Interviewer: The target is dihydrofolate reductase, with this sequence: MKLKLIYARAANGVIGLNNQMPWHLPEDLAHFKRTTLGCPVLMGRKTWESIPAKFRPLPGRANLVITRQLNWHAEGALVVHSLEEGLSLALAHCPEGKDLWVMGGAEIYAQAASIAEEAVVTEIDATFEGDAFAPTLGATWHEVSRESHVSTTGLKYSFVTYRQTL

The starting design is an antibody Fv: VH: EVQLVESGGGLVQPGGSLRLSCAASGFTISDDEMNWVRQAPGKGLEWVGQIIEKVDKITTHYAESVKGRFTISRDDSKNSLYLQMNSLKTEDTAVYYCARIGLEDRSLFYWGQGTTVTVSS VL: DIVMTQTPLSLSVTPGQPASISCKSSQSLNFFPIDSWLNWVLQKPGQSPQRLIYEITSRDSGVPDRFSGSGSGTDFTLKISRVEAEDVGVYYCMQPEETLTFGQGTKLEIK

Predicted starting complex, target first:
Amino acid sequence: MKLKLIYARAANGVIGLNNQMPWHLPEDLAHFKRTTLGCPVLMGRKTWESIPAKFRPLPGRANLVITRQLNWHAEGALVVHSLEEGLSLALAHCPEGKDLWVMGGAEIYAQAASIAEEAVVTEIDATFEGDAFAPTLGATWHEVSRESHVSTTGLKYSFVTYRQTL
Amino acid sequence: EVQLVESGGGLVQPGGSLRLSCAASGFTISDDEMNWVRQAPGKGLEWVGQIIEKVDKITTHYAESVKGRFTISRDDSKNSLYLQMNSLKTEDTAVYYCARIGLEDRSLFYWGQGTTVTVSS
Amino acid sequence: DIVMTQTPLSLSVTPGQPASISCKSSQSLNFFPIDSWLNWVLQKPGQSPQRLIYEITSRDSGVPDRFSGSGSGTDFTLKISRVEAEDVGVYYCMQPEETLTFGQGTKLEIK
């Protein structure tokens, strides 16, 4: 089991505004589902709460929620209190040949970026106003693949894979 | 083929009760979000309530205008949705539609033909 | 609760001309990892409501390509590139997130 990041970001690094995406990119939602289906996913409590209640937990995936709140519970969430605890619990829920995906928010991405092995990043070739930003992938990270597309919505974007050498 | 057929509408006096049915075919109603929507004469569409089942837990929600008076239920063996309407008011006069929305596949969205409820003395 | 506000409430269009309908929500509808669920529904005279557009931009089966949806966040638009006589009816925007919430409707008529 590997620890991996998945996110979409604007050209100016934005990943969100008021706990929501500032863009409409249905191809990225399909990509997210295809990439994460059958895998455990790890998210912060705010990210969990941003999913409408009728769609929690995300189907076909173990939903791990990291929070500092010791008494926090939610139906369908596997609650953890640290990234290390999340890694440990994910091993019990990760099928052979699958990995753990960090799906947000900004604080959890920043925390995981120091130890993650890969980042699958949708890079949107446009700027957006936002209050949440992608992690800085430092000098230990390198690009290994890039697929460039144009959405049916007209947005230019690329699916990019980065790997980290630690 | 997906079909939703509403029935049970009619004329009823204020304070009376009526039970609407929605027979579903071509899908299993327990798998999806089921809604009641109404339209008063000459007015827009108004949501009435919904029933959802997730992780074997059934939940219902209602518009404030009908809360405490209307009850949504379903009978999975008959693949049918029900709306029990009590303490009816003239303002409840409308065509009532049942509507399906796929819980996982949101492209699945279907309406019935409606059944008319008239609340008049 | 989310409030959906449509403008205009009535629209009279010469056949062959474009039409545009605006829908504004009181809260943003862009929810990761679930796309915005903004739908457009048409009710033709004497008929049940029928969906035209789901997920902001996706046309339902059988919907002509002269219909297009756009927008994000709180601001959404339905456009008809060339209005035809069969397009007469009342158009509703709708969001199905927590509950089904409809705009007031826009009546489209032919001049």

How does it sit on the target?

Designer: The structures are modeled, so every effect on binding is a prediction. H: and L: mark the binder's heavy and light chains, target residues have no prefix, and numbering is sequential along each chain, not by an antibody scheme.

CDR-L1 supplies a hydrophobic stretch. L:F31 lies against Q20 and P52, L:F32 against M21, L29 and F32, L:P33 against F32, I51, L58 and M103, and L:I34 against F55. Nearby, the target's K54 is surrounded by H:E33, H:I52, H:K54 and the backbone of CDR-L3.

Interviewer: What does L:P96D do in CDR-L3?

Designer: The proline hydrogen-bonds to K54 through its backbone. With aspartate, computed binding stays about level, so the starting design stands. The backbone bond persists, L:W37 meets P52 and L:E98 bonds to the A53 backbone, but these additions bring no clear benefit.

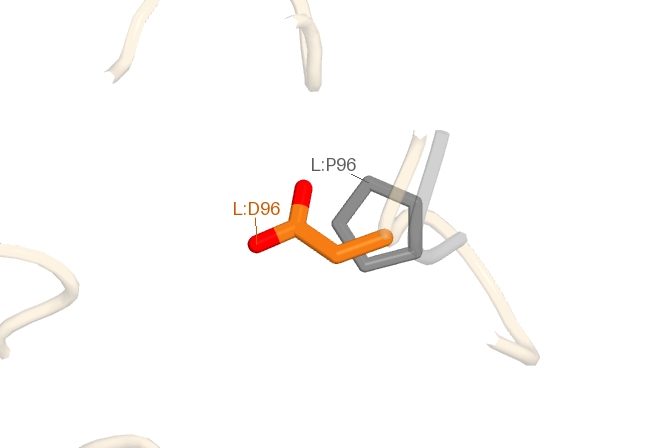
L:P96D is shown with the old side chain gray and the new one orange; target residues, blue in other close-ups, are too distant to appear. Only one of the repeated predictions is pictured each time, with dashes for its possible hydrogen bonds; the description keeps to bonds found in a majority of the models.

Interviewer: And its neighbor, with L:E97T?

Designer: The glutamate rests against P52 and makes a backbone hydrogen bond to K54. Computed binding goes up, making this mutant the best design so far. Threonine keeps both contacts, while L:E55 loses a backbone bond to H24. A compact, uncharged side chain may suit the nonpolar ring of P52 better.

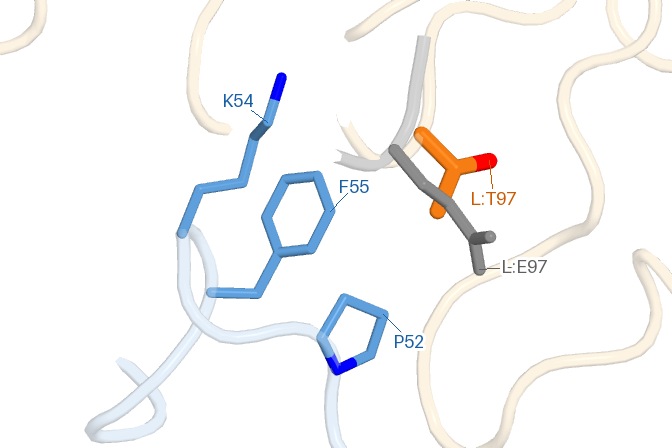
L:E97T is shown with target P52, K54 and F55.

Interviewer: What happens with L:F32P in CDR-L1?

Designer: In the best design so far, the phenylalanine contacts the target's M21 and F32. The mutation sends computed binding down. Proline touches Q20 and M21 but not F32, and L:S28 and L:N30 lose backbone bonds to Q20 and M21. It probably lacks the reach for this hydrophobic patch and may also reshape the loop.

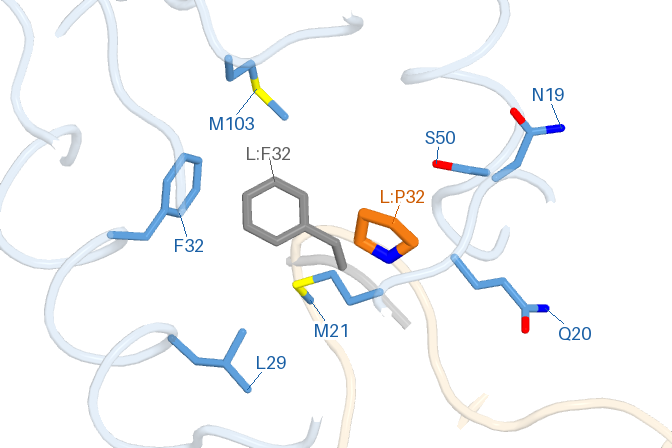
L:F32P is shown with target residues including Q20, M21 and F32.

Interviewer: How about L:I34L in the same loop?

Designer: The isoleucine leans on F55. Computed binding is essentially unchanged, and isoleucine stays. Leucine also meets F55, while surrounding contacts are traded: L:F32, for example, leaves the target's F32 and touches T47. Either aliphatic shape seems adequate here.

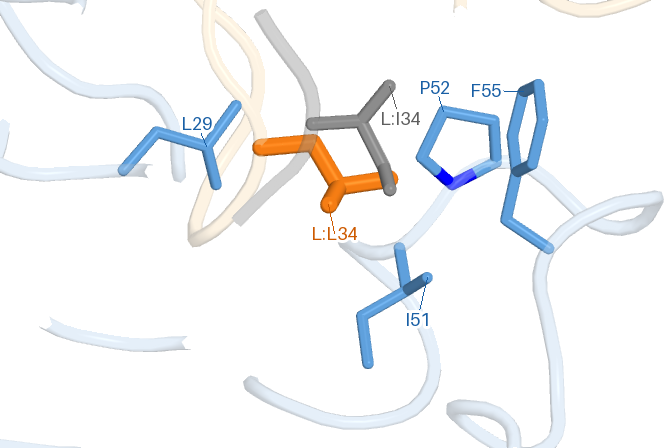
L:I34L is shown with target L29, I51, P52 and F55.

Interviewer: What comes of L:W37Y?

Designer: This CDR-L1 tryptophan also lies against F55. Computed binding holds roughly steady, so the mutation is not carried forward. Tyrosine has no consistent target contact, and L:D35 loses a hydrogen bond to H24. That suggests the tryptophan's contact brings little net benefit.

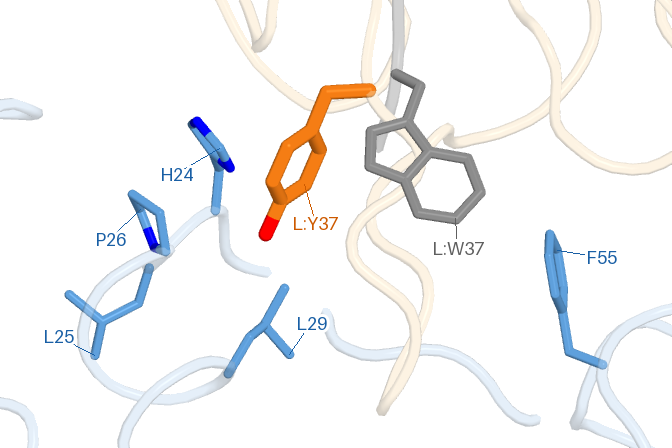
L:W37Y is shown with target residues including H24, L29 and F55.

Interviewer: Over in CDR-H3, what does H:E104M do?

Designer: The glutamate forms a salt bridge with K33 and touches P59. There is no real change in computed binding, and glutamate remains. Methionine contacts L37 and P59 and bonds to K33 through its backbone, while L:N30 loses bonds to M21 and W23. The added nonpolar contact may simply offset the polar losses.

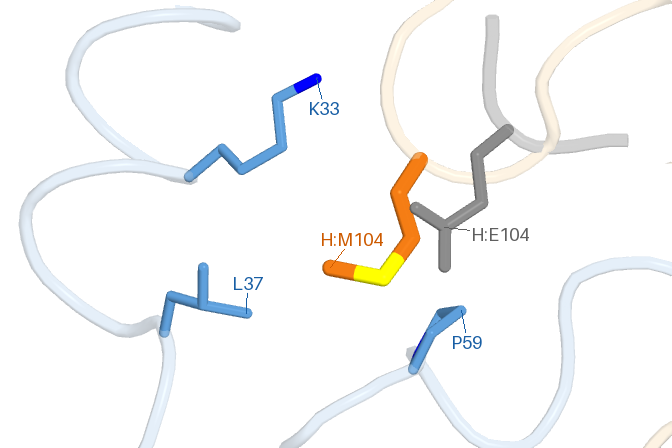
H:E104M is shown with target K33, L37 and P59.

Interviewer: What about L:T97R?

Designer: The threonine sits against P52, its backbone bonded to K54. Computed binding goes down. Arginine keeps that bond but loses P52, and CDR-L1 gives up contacts with Q20 and M21. A long, charged side chain appears to fit poorly here, as the glutamate also suggests.

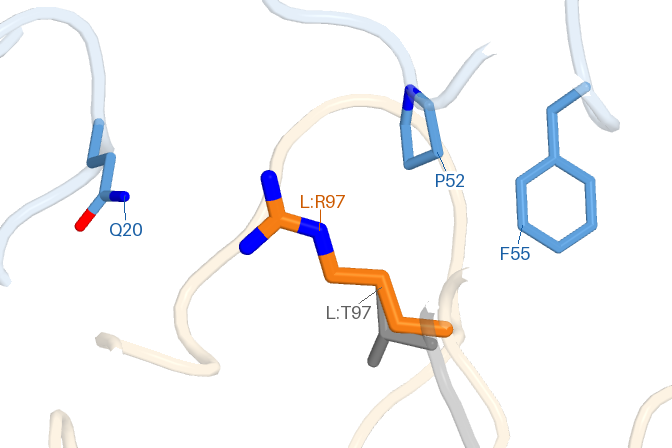
L:T97R is shown with target Q20, P52 and F55.

Interviewer: And H:E33A, in CDR-H1?

Designer: This glutamate lies alongside K54 and forms a salt bridge with it. With alanine, computed binding drops. The small side chain finds no lasting contact, and the backbones of L:T97 and L:E98 lose their bonds to K54. The carboxylate probably both balances the lysine's charge and positions it for the light chain.

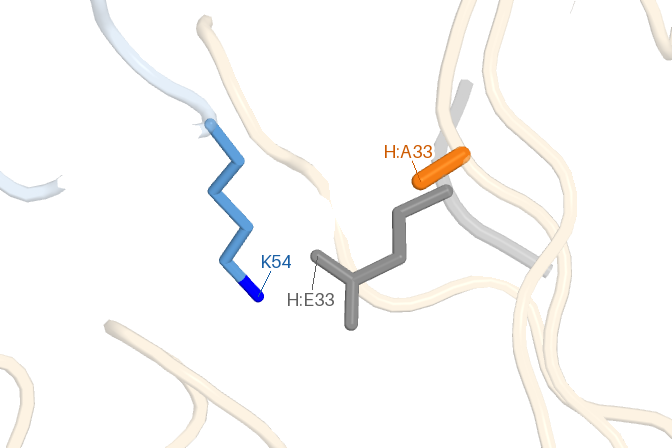
H:E33A is shown with target K54.

Interviewer: The binder has its own lysine in CDR-H2. What does H:K54D do?

Designer: H:K54 hydrogen-bonds to the backbones of A53 and R56 and touches the target's K54. Computed binding falls for this mutant. Aspartate only grazes R56 and P57. The likely reason is that lysine can reach backbone carbonyls and donate hydrogen bonds to them, which a short carboxylate cannot.

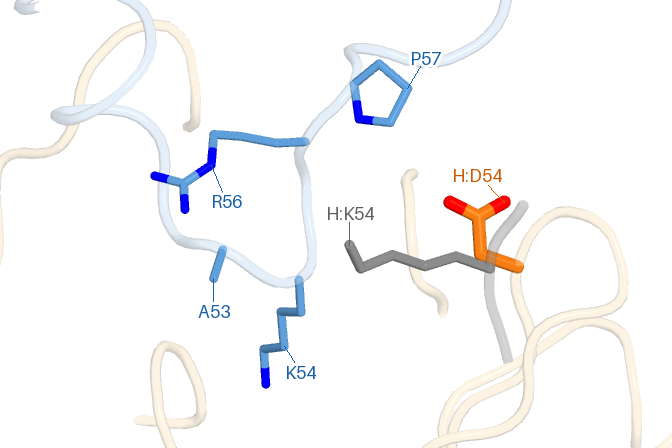
H:K54D is shown with target A53, K54, R56 and P57.

Interviewer: How does L:P96D fare with L:E97T in place?

Designer: The proline still makes its backbone bond to K54. Here computed binding goes up, and the double mutant becomes the best design so far. Aspartate keeps the bond, L:S72 meets H24 and L:E98 meets A53, although other contacts disappear, including the bond from H:K54 to R56. These exchanges don't clearly explain the gain. Perhaps an acid near K54 helps only once the adjacent negative charge of L:E97 is gone.

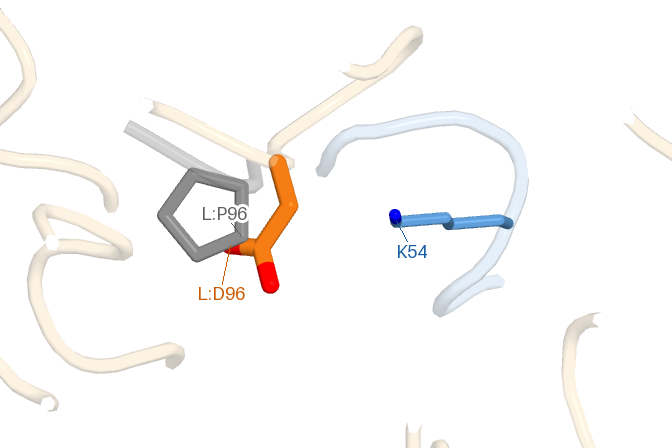
L:P96D is shown with target K54.

Interviewer: What happens with L:S36Y in CDR-L1?

Designer: The serine only brushes H24. Computed binding goes down sharply. Tyrosine contacts H24, L25, P26 and L29 and bonds to the L25 backbone, but L:S28, L:N30 and L:F31 lose contacts with Q20 and M21. Making room for the ring may displace the loop, costing more than the new contacts return.

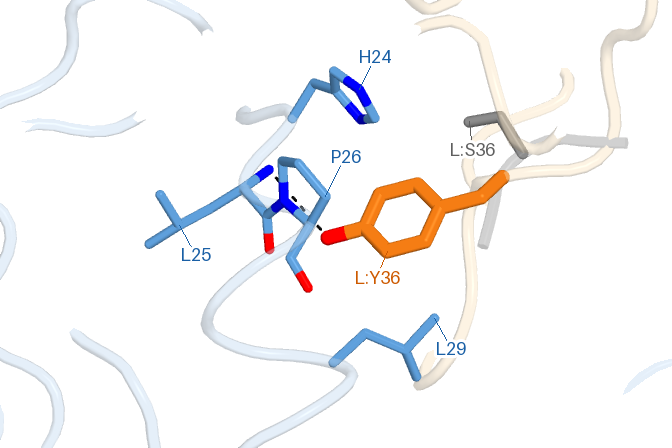
L:S36Y is shown with target H24, L25, P26 and L29.

Interviewer: And L:F32M?

Designer: The phenylalanine now nestles among the target's M21, L29, F32 and M103. The result is a large drop in computed binding. Methionine lies against N19, Q20 and M21 instead, L:D35 loses L29, and L:T97 loses P52 and K54. Together with the proline mutant, this suggests that the patch needs the size and shape of an aromatic ring, beyond mere hydrophobicity.

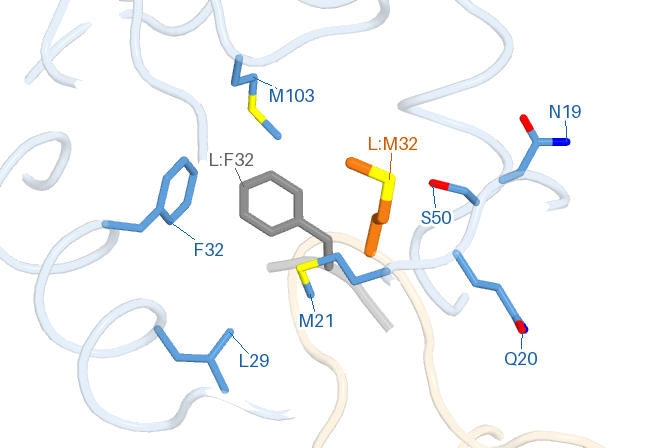
L:F32M is shown with target residues including N19, M21, F32 and M103.

Interviewer: What does H:I52Y do in CDR-H2?

Designer: The isoleucine flanks the target's K54. Computed binding rises, so tyrosine joins the best design so far. It too lies against K54, while H:K54 gains a bond to the P57 backbone, H:V55 reaches G76, and L:E98 regains its backbone bond to K54. The broad ring may support the lysine's hydrocarbon stem better and settle the neighboring loops.

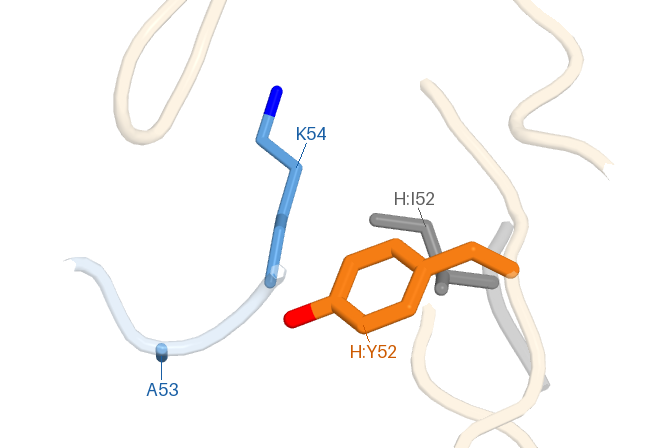
H:I52Y is shown with target A53 and K54.

Interviewer: What about L:T97E in this background?

Designer: The threonine retains its P52 contact and backbone bond to K54. Computed binding goes down steeply. Glutamate makes both contacts too, so they don't explain the difference, though L:N30 stops resting against M21 and L:I34 leaves P52. Placing an acid between L:D96 and L:E98 may crowd too much negative charge together.

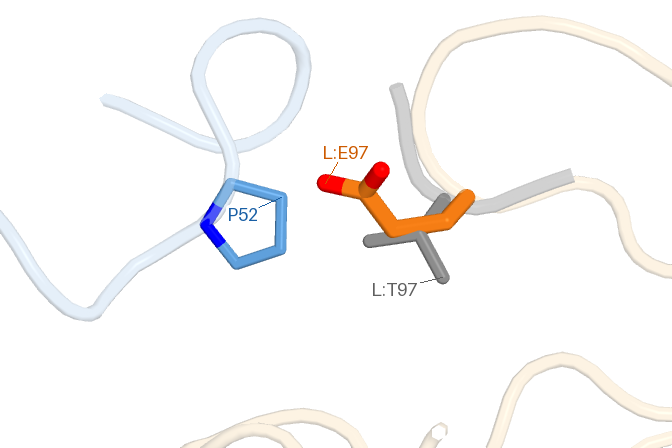
L:T97E is shown with target P52.

Interviewer: How does L:D35G turn out?

Designer: This CDR-L1 aspartate hydrogen-bonds to H24 and touches L29. Computed binding hardly moves, and aspartate is kept. Glycine makes only glancing contact with M21 and L29, while H:R106 picks up F55. The aspartate's contacts seem dispensable, or else are compensated elsewhere.

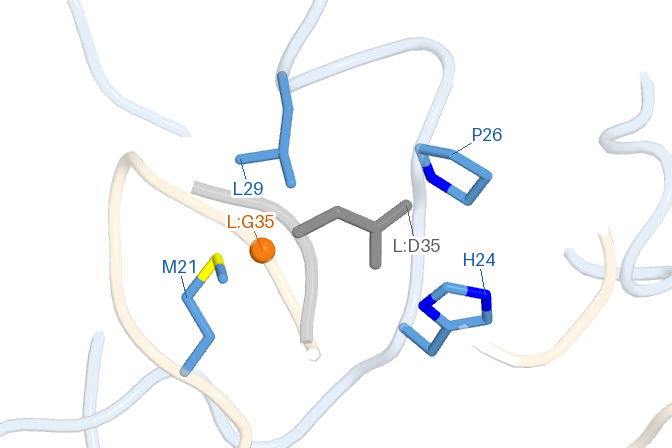
L:D35G is shown with target M21, H24, P26 and L29.

Interviewer: And L:E55R, in CDR-L2?

Designer: The glutamate is only just in contact with H24. Reversing its charge takes computed binding down. Arginine is equally peripheral, while L:I34 loses P52 and H:R106 gains F55. The direct contacts offer no explanation, though a longer-range charge effect is possible.

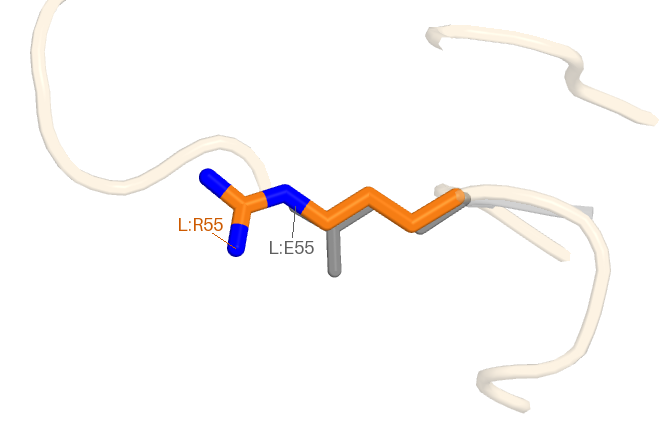
L:E55R is shown with no target residue near enough to draw.

Interviewer: What does L:W37T do?

Designer: The tryptophan still rests against F55. Computed binding goes up by a wide margin, and this mutant becomes the best design so far. Threonine keeps the F55 contact. H:R106 also meets F55, and its positive charge is no longer close to K54. That lysine gains a salt bridge with L:D96 and a bond from L:E98 to its backbone, although L:S28 and L:N30 lose backbone bonds to Q20 and M21. A small side chain probably frees room for this rearrangement, which the still bulky tyrosine, in a design lacking L:D96, may not allow.

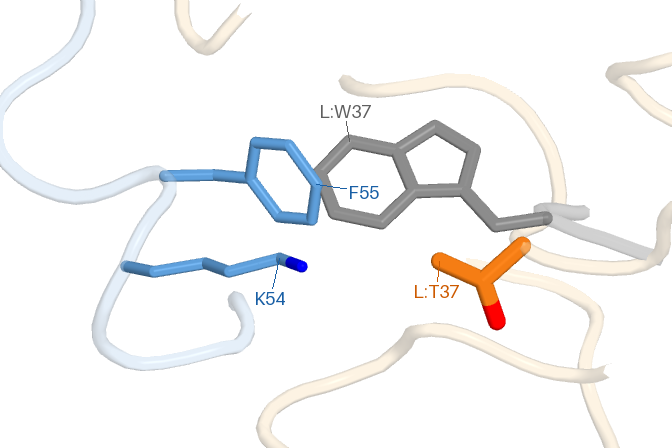
L:W37T is shown with target K54 and F55.

Interviewer: Which design comes out best overall?

Designer: It is H:I52Y+L:W37T+L:P96D+L:E97T, with computed binding far above the start and a confidently predicted interface. Its sequence is: VH: EVQLVESGGGLVQPGGSLRLSCAASGFTISDDEMNWVRQAPGKGLEWVGQIYEKVDKITTHYAESVKGRFTISRDDSKNSLYLQMNSLKTEDTAVYYCARIGLEDRSLFYWGQGTTVTVSS VL: DIVMTQTPLSLSVTPGQPASISCKSSQSLNFFPIDSTLNWVLQKPGQSPQRLIYEITSRDSGVPDRFSGSGSGTDFTLKISRVEAEDVGVYYCMQDTETLTFGQGTKLEIK

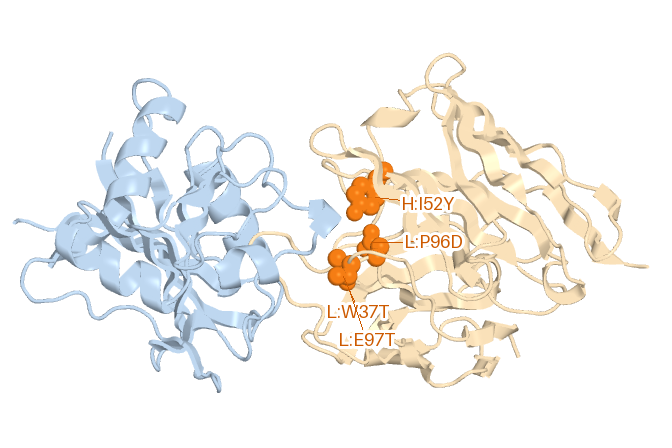
The whole final complex is shown with the target pale blue, the binder pale orange and the side chains that differ from the start as orange spheres.

Interviewer: So what does this target want from a binder?

Designer: The predictions favor enclosing the target's K54, with acids at H:E33 and L:D96 for its charge and an aromatic ring at H:Y52 alongside it. They also favor a long hydrogen-bond donor at H:K54 for the nearby target backbone.

On the hydrophobic patch, they favor phenylalanine at L:F32 against M21, L29 and F32. L:P33 sits in the same patch, though no mutant tests it, and either isoleucine or leucine serves at L:I34. Compact, neutral side chains are preferred at L:T37 beside F55 and at L:T97 beside P52. L:D35 and H:E104 each tolerate the one replacement examined.

The predictions disfavor a bulky ring at L:S36, proline or methionine at L:F32, a long side chain of either charge at L:T97, arginine at L:E55, and the loss of the H:E33 salt bridge or the H:K54 hydrogen bonds. Added contacts seem to help only when the CDR-L1 hydrophobic stretch stays seated and the target's K54 keeps its partners.